Client: How does a nanobody grip a site where small greasy patches lie among charged side chains and exposed backbone? My target is a DUF2849 domain-containing protein from Gammaproteobacteria.

Target sequence: MQQMIIANELRSGEVVFLSEEGNWVNNIDKATVALDIDQANKLLTLAQEAEHNNKVVGAELVEIEAQDKQRFPKDIREAIRVNGPTV

Starting nanobody: QVKLEESGGGLVQAGRSLRLSCAASEHILSLPLIGWFRQAPGKERESVAVIDVSKDRTSYADSVKGRFTISRDNAKKTLYLQMNSLKPEDTAVYYCAARDRRRFRFPSWGQGTQVTVSS

Modelled complex:
């Protein structure tokens, strides 16, 4: 299972992804991917710190559709749409 | 379809208060992020206050902390922004918005409501 952190930048409202060293990027291809639950929890901790510091809002883990293992999906919105609406 | 509709703007003297309202649906108020943004002339649109509904957490821009309060009333299907101690720098068009659950972005903006603060 592959996961990453998505959030919204507080100032702009733009979609951002958690990358290396607690940085937030607009390009999903640069997002850090967690391959297991321990890595995912580490990412979530960093994301929660960023929320506390008013850098981002609404940070959450999202699953990545793994149809091409040699590259990450370029548009997580399409992967989410294929799986339907969240509850 | 129920849309986000802003109201309550106007011309007000510095130091006074104003309350903005956003008519919304029960569905809209349950979306993950809901909030108020503003755009001053010649400036980029910026957040003012955002509620993270799932975490019951509220975030404010530094420029409005202590002066503005975001709230919601689910029974009235309304999001509010109470703006106290208004300054000329608060002059802007104010928009309410909610984040799309599926696309993680704020998909559309209404006409907004103009707030003009005179000295």
């Amino acid at each position: 299972m592959q996961q990453m952190i998505i959030a919204n930048e507080l100032r702009s409202g733009e979609v951002v992804f958690l990358s290396e060293e607690g940085n937030w990027v607009n390009n999903i291809d640069k997002a850090t991917v967690a391959l297991d639950i321990d890595q995912a929890n580490k990412l979530l901790t960093l994301a929660q710190e960023a929320e506390h510091n008013n850098k981002v809002v609404g940070a959450e883990l999202v699953e990545i559709e793994a149809q091409d293992k040699q590259r990450f999906p370029k548009d997580i919105r399409e992967a989410i749409r294929v799986n339907g609406p969240t509850v | 379809q129920v849309k986000l509709e802003e109201s309550g703007g106007g011309l007000v003297q510095a130091g006074r208060s104003l309350r903005l309202s956003c008519a919304a649906s029960e569905h809209i108020l349950s979306l993950p992020l809901i909030g108020w943004f503003r755009q001053a002339p010649g400036k980029e649109r910026e957040s003012v206050a955002v509620i993270d509904v799932s975490k019951d957490r509220t975030s404010y821009a530094d420029s409005v902390k202590g002066r503005f309060t975001i709230s919601r009333d689910n029974a009235k299907k309304t999001l509010y922004l109470q703006m106290n101690s208004l300054k000329p720098e608060d002059t802007a068009v104010y928009y309410c918005a909610a984040r799309d659950r599926r696309r993680f972005r704020f998909p559309s903006w209404g006409q907004g409501t103009q707030v003009t603060v005179s000295s």

Consultant: It has to cover the nonpolar patches while giving buried polar groups a partner. Every structure and effect here comes from computation, with outcomes judged by interface scores and not by experiment. Numbering runs sequentially along each chain, with no antibody scheme, and every change is in the binder.

Client: Take R102→M + F104→M in CDR3. R102 grazes the target's I80, while F104 rests against its I6, E60 and I80 and hydrogen-bonds through the backbone to its N8.

Consultant: The variant ranks far lower than the start, and no reliable pose emerges. Flexible methionine may be a poor substitute for a flat ring, though either change could be responsible.

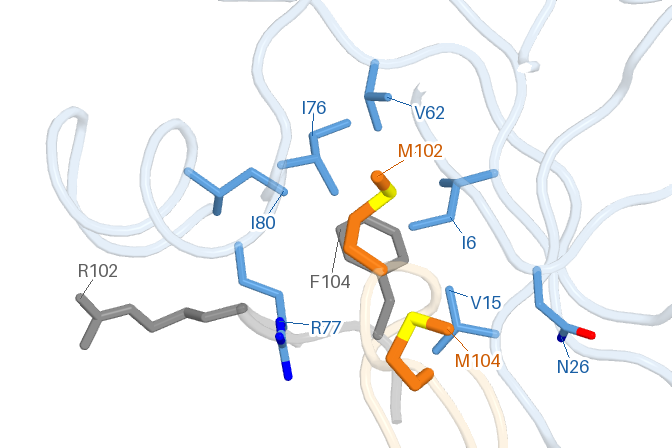
R102→M + F104→M overlaid on the earlier pose near target I6, V62 and I80, with old side chains gray, new ones orange and target residues blue. The close-ups each come from a single predicted structure, whose polar contacts are dashed; a bond that most other predictions lack is treated as absent in the text.

Client: What about D52→S + F106→L? D52 in CDR2 hydrogen-bonds to the backbone of target G58, close to the like-charged E51. F106 in CDR3 covers target G13.

Consultant: The predicted effect is strongly negative, again without a trustworthy pose. Any relief of charge repulsion is presumably outweighed by losing the aspartate's bond, the ring or both.

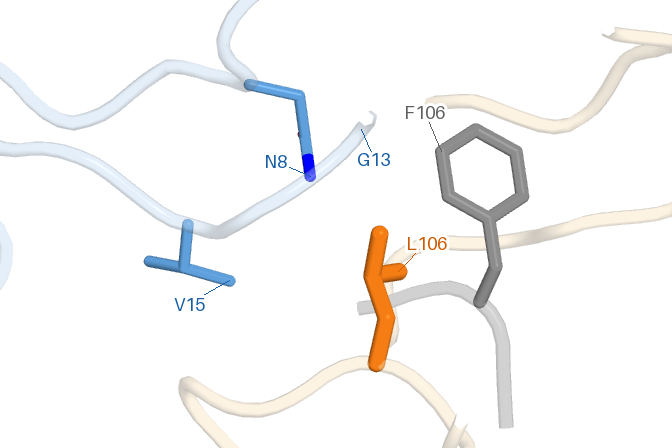
F106→L beside target N8, G13 and V15.

Client: And R101→S + F106→M? R101, also in CDR3, has no lasting contact, and F106 lies over target G13.

Consultant: This scores far below the start and cannot be placed with confidence. Suspicion falls on F106, since glycine leaves a flat surface that suits a ring.

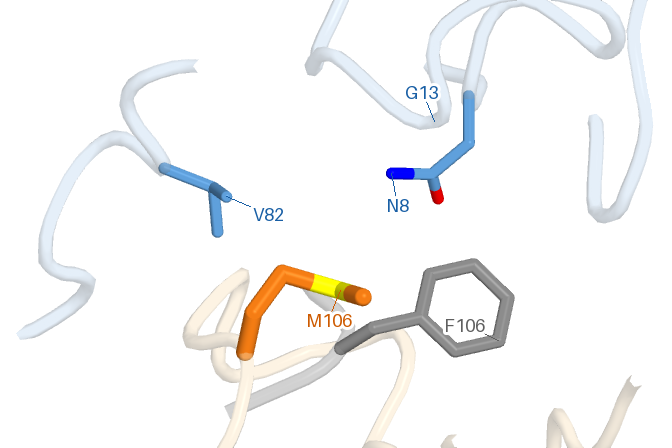
F106→M beside target N8, G13 and V82.

Client: How does R102→D + R103→S fare? These CDR3 arginines only brush target I80 and V15, respectively.

Consultant: It ranks higher and becomes the working design. D102 has no stable contact, S103 skims target V15 and R77, and binder L33 and F37 lose touch with target N8 and G13. Less positive charge near R77 might help, but the contacts do not explain the gain.

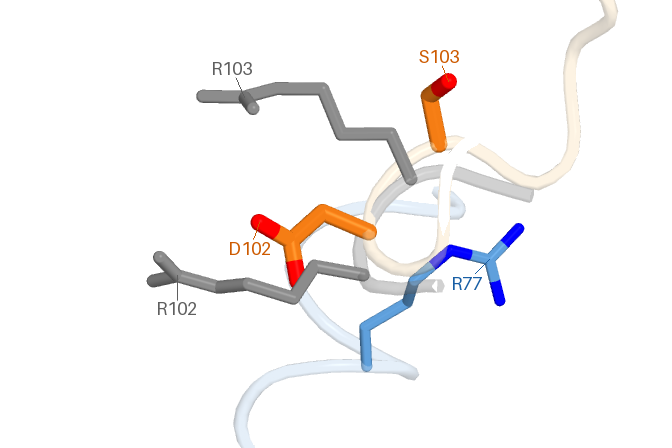
R102→D + R103→S near target R77, with the old binder overlaid on the new pose.

Client: From there, consider L33→I + K55→R. L33 in CDR1 sits against target V57 and G58. K55 in CDR2 forms a salt bridge with target E51 and a hydrogen bond to the A59 backbone.

Consultant: It is far inferior by the score, with no dependable pose. Both changes keep the chemical class, so shape probably matters: isoleucine branches nearer the backbone, and arginine has a broader tip.

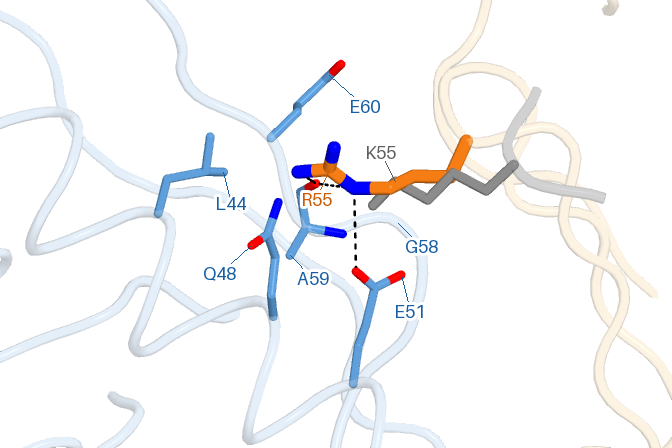
K55→R near target E51, G58 and A59.

Client: Suppose L33→I + R57→G instead. L33 meets target V57 and G58, while the binder's R57 in CDR2 just reaches target H52.

Consultant: That is predicted to destabilize the complex greatly, and the pose is again unresolved. The recurring isoleucine is a suspect, although glycine could also loosen CDR2.

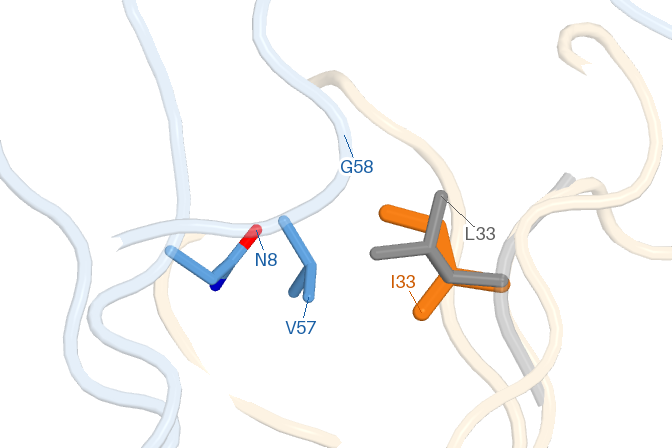
L33→I overlaid on the earlier pose near target N8, V57 and G58.

Client: What happens with F104→Y + P107→N? F104 now contacts target I6 and E60 and keeps its backbone bond to N8. P107 in CDR3 holds nothing consistently.

Consultant: The pair is predicted to stabilize the complex and is carried into the working design. Y104 nestles against target I6, V62 and R77, retains the N8 bond and adds hydrogen bonds to D75 and R77. Binder L33 and F37 regain target N8 and G13, though L33 leaves V57. A ring with a hydroxyl seems suited to a greasy patch with a polar rim. N107 makes no regular contact, but could contribute through loop shape.

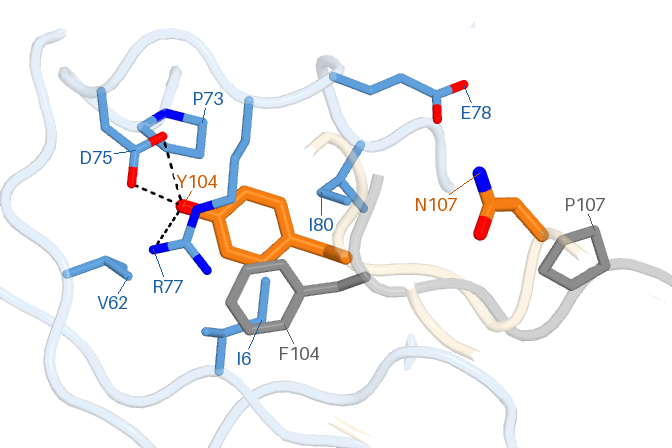
F104→Y + P107→N with target I6, V62, D75 and R77.

Client: Then Y104→R + F106→D? Y104 has the contacts you just described, and F106 spans target N8 and G13.

Consultant: It ranks far below the working design. The pose shifts, R104 merely grazes target I6 and V15, and D106 grazes V15. The salt bridge from binder E46 to target R11 also goes. Charged groups probably cannot replace the rings' broad nonpolar faces.

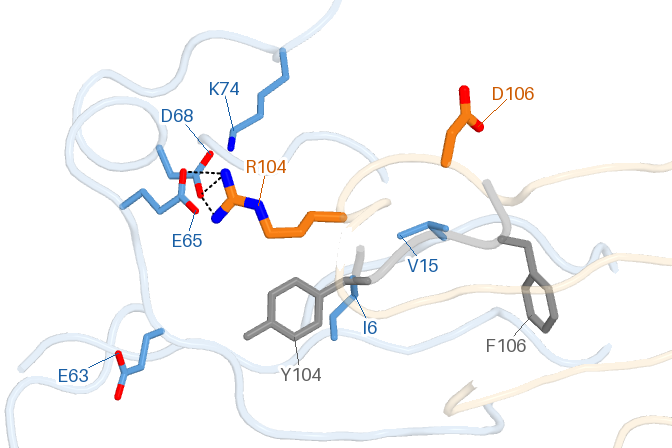
Y104→R + F106→D near target I6 and V15, with the old binder overlaid on the new pose.

Client: How about R99→K + F106→Y? R99 in CDR3 hydrogen-bonds to target N8 and pairs with E60, while F106 covers N8 and G13.

Consultant: The predicted effect is about neutral, so the working design stays. K99 keeps the N8 bond without the salt bridge, and Y106 covers the same residues as before. The ring appears to matter more than that charge pair.

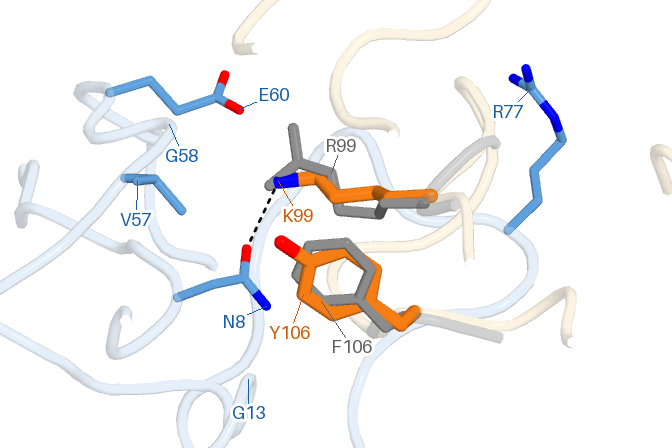
R99→K + F106→Y near target N8, G13 and E60.

Client: And D100→A + F106→Y? D100 in CDR3 has no settled contact, and F106 lies on target N8 and G13.

Consultant: It scores level with the working design and is not kept. A100 stays unengaged, and Y106 again preserves the ring's contacts, suggesting that the hydroxyl is tolerated but adds little.

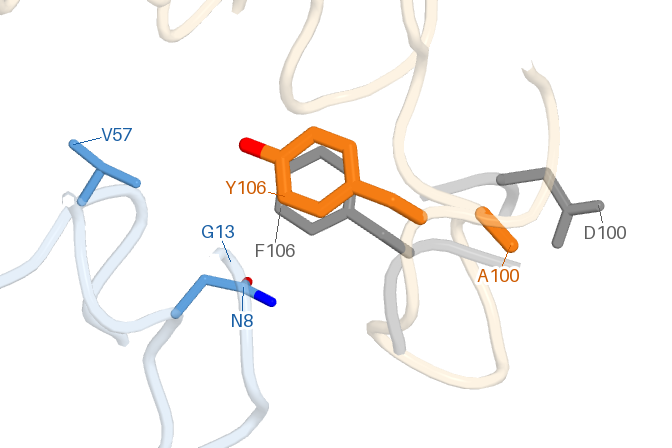
D100→A + F106→Y near target N8, G13 and V57.

Client: What of L33→V + F106→H? Both old residues touch target N8, with L33 also on G58 and F106 on G13.

Consultant: It ranks lower. V33 keeps only N8, and H106 just brushes target V15. The binder shifts, losing Y104's backbone bond to target N8 and E46's salt bridge to target R11. The smaller side chains may underfill this surface.

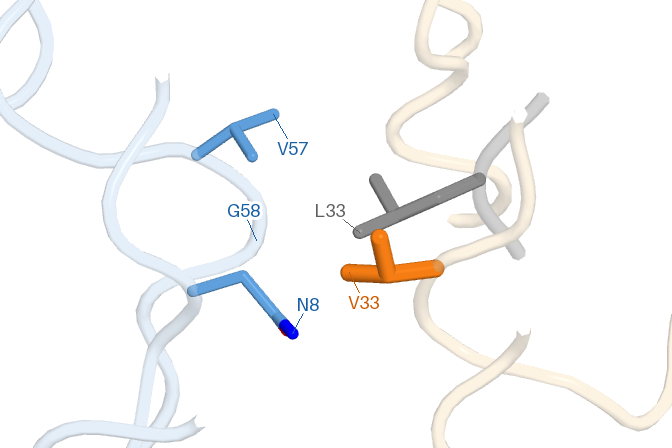
L33→V beside target N8, V57 and G58.

Client: Take P32→A + S103→R. P32 in CDR1 has no persistent contact, and S103 lightly touches target R77.

Consultant: By the score it is about equal, and the working design stands. A32 remains unengaged and R103 skims R77 as serine does. Both seem peripheral, so removing this arginine may not be what drives the earlier gain.

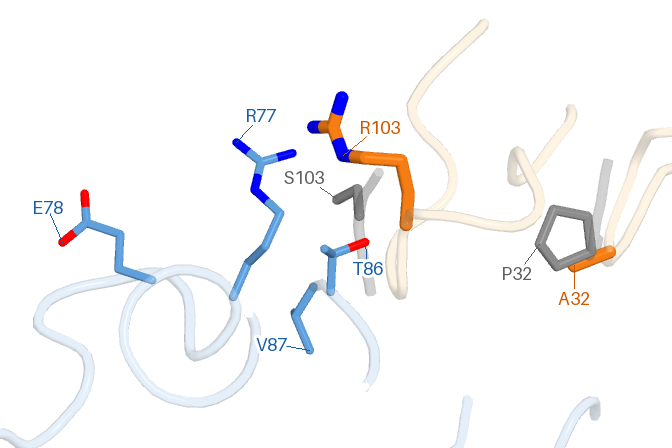
P32→A + S103→R near target R77 and E78.

Client: What does R99→S + D102→K do? R99 engages target N8 and E60, and D102 grazes target R77.

Consultant: The ranking is essentially unchanged, so neither is adopted. Both new residues lack stable contacts, but binder Y104 gains a hydrogen bond to target E60, and binder Y60 and D62 bond to target N54. These may compensate, and R99's salt bridge looks dispensable here.

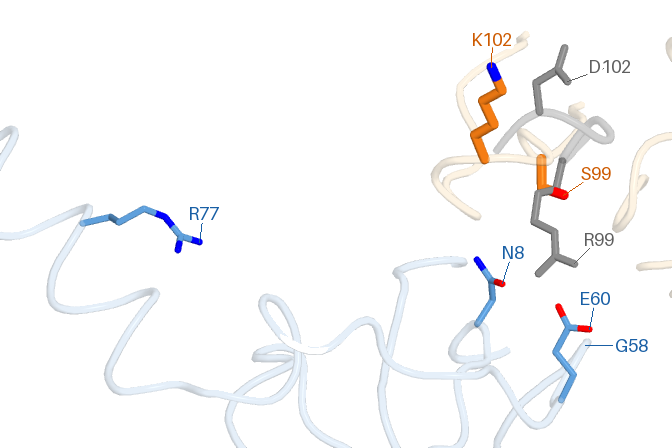
R99→S + D102→K near target N8, E60 and R77.

Client: Consider D52→Y + S103→K. D52 bonds to the target's G58 backbone beside E51, and S103 skims target R77.

Consultant: The predicted effect is large and negative. Y52 leans on target V57 and G58 without the hydrogen bond, binder K55 loses its bond to target A59, and K103 brushes target I76. Since position 103 tolerates arginine, the bulky tyrosine is the likelier cause.

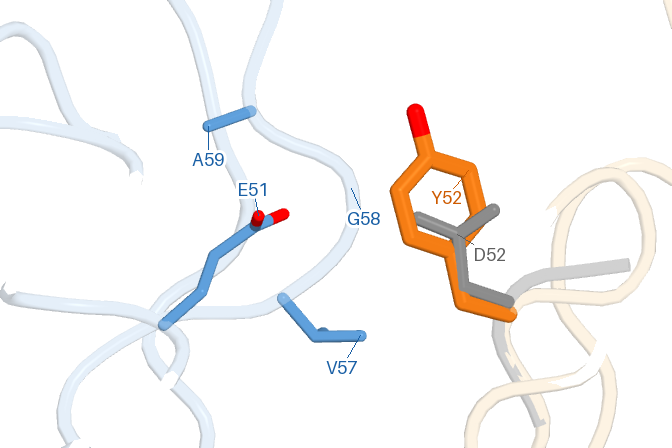
D52→Y near target E51, V57, G58 and A59.

Client: And D52→P + D102→S? D52 has that same G58 bond, and D102 only a glancing contact with target R77.

Consultant: It scores far below the working design. P52 touches target V57, but its side chain cannot hydrogen-bond, and S102 grazes target I76 and E78. With serine, tyrosine and proline all in losing variants, I infer that D52's backbone bond is worth its closeness to E51.

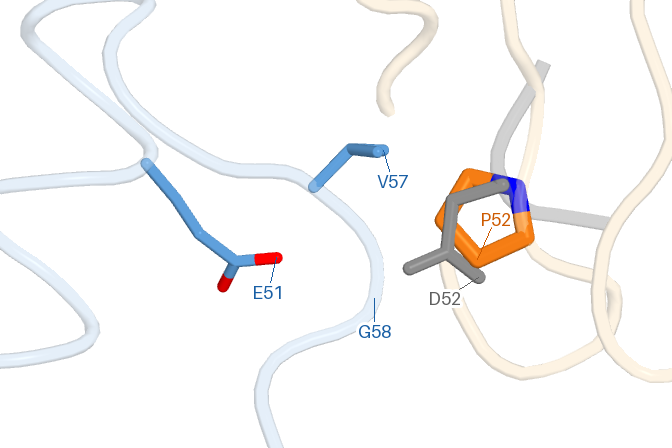
D52→P near target E51, V57 and G58.

Client: How about R99→Y + Y104→L? R99 bonds to target N8 and E60. Y104 sits against target I6, V62 and R77 and bonds to N8, D75 and R77.

Consultant: This is far inferior by the score. The pose moves, with Y99 touching and bonding to target N8. L104 meets target I6, I76 and I80 but loses all of the tyrosine's hydrogen bonds. Greasiness alone seems insufficient there, though Y99 may share the blame.

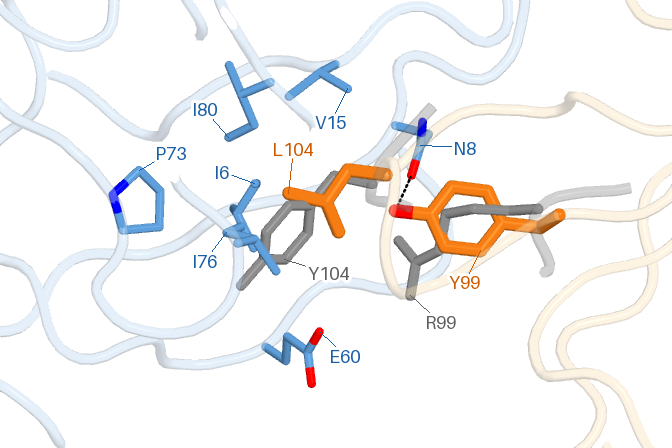
R99→Y + Y104→L near target I6, N8, I76 and I80.

Client: What about Y104→M + R105→Y? Y104 has those same partners, and its CDR3 neighbor R105 rests on target V15.

Consultant: The pair ranks lower. M104 moves over to target R77, E78, I80 and R81, with a backbone bond to R81, while Y105 only skims target N8, V15 and P85. Leaving I6 and the N8 bond behind plausibly accounts for the loss.

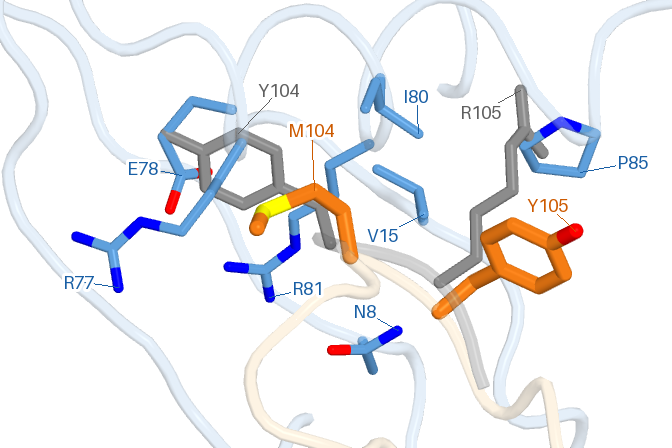
Y104→M + R105→Y near target V15, R77, I80 and R81.

Client: Which design comes out best overall?

Consultant: The one carrying R102→D + R103→S + F104→Y + P107→N. It ranks far higher than the start and has a confidently predicted interface, though real binding is unknown.

Final sequence: QVKLEESGGGLVQAGRSLRLSCAASEHILSLPLIGWFRQAPGKERESVAVIDVSKDRTSYADSVKGRFTISRDNAKKTLYLQMNSLKPEDTAVYYCAARDRDSYRFNSWGQGTQVTVSS

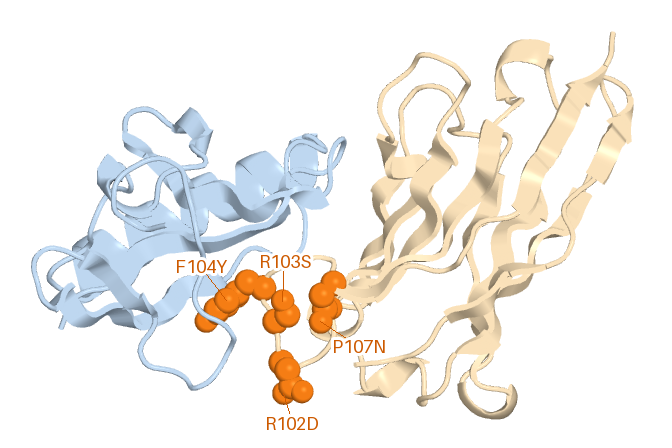
The whole final complex, with the target pale blue, the binder pale orange and side chains that differ from the start as orange spheres.

Client: So what does this target want from a binder?

Consultant: The predictions favor an aromatic ring at binder position 104, preferably tyrosine, to cover target I6 and V62 and bond to D75 and R77. At 106 they favor phenylalanine or tyrosine over target N8 and G13. They also favor keeping L33 against target N8 and G58, and D52 and K55 bonded to the target's G58 and A59 backbone. Binder E46, S47, V50 and S59 hold the target's L10 and R11, but are never varied. Positions 32, 99, 100, 102 and 103 look more forgiving.

The predictions argue against aliphatic or charged replacements for either ring, histidine at 106, isoleucine or valine at 33, and giving up the aspartate at 52. Because the changes all come in pairs, each single-position preference remains an inference.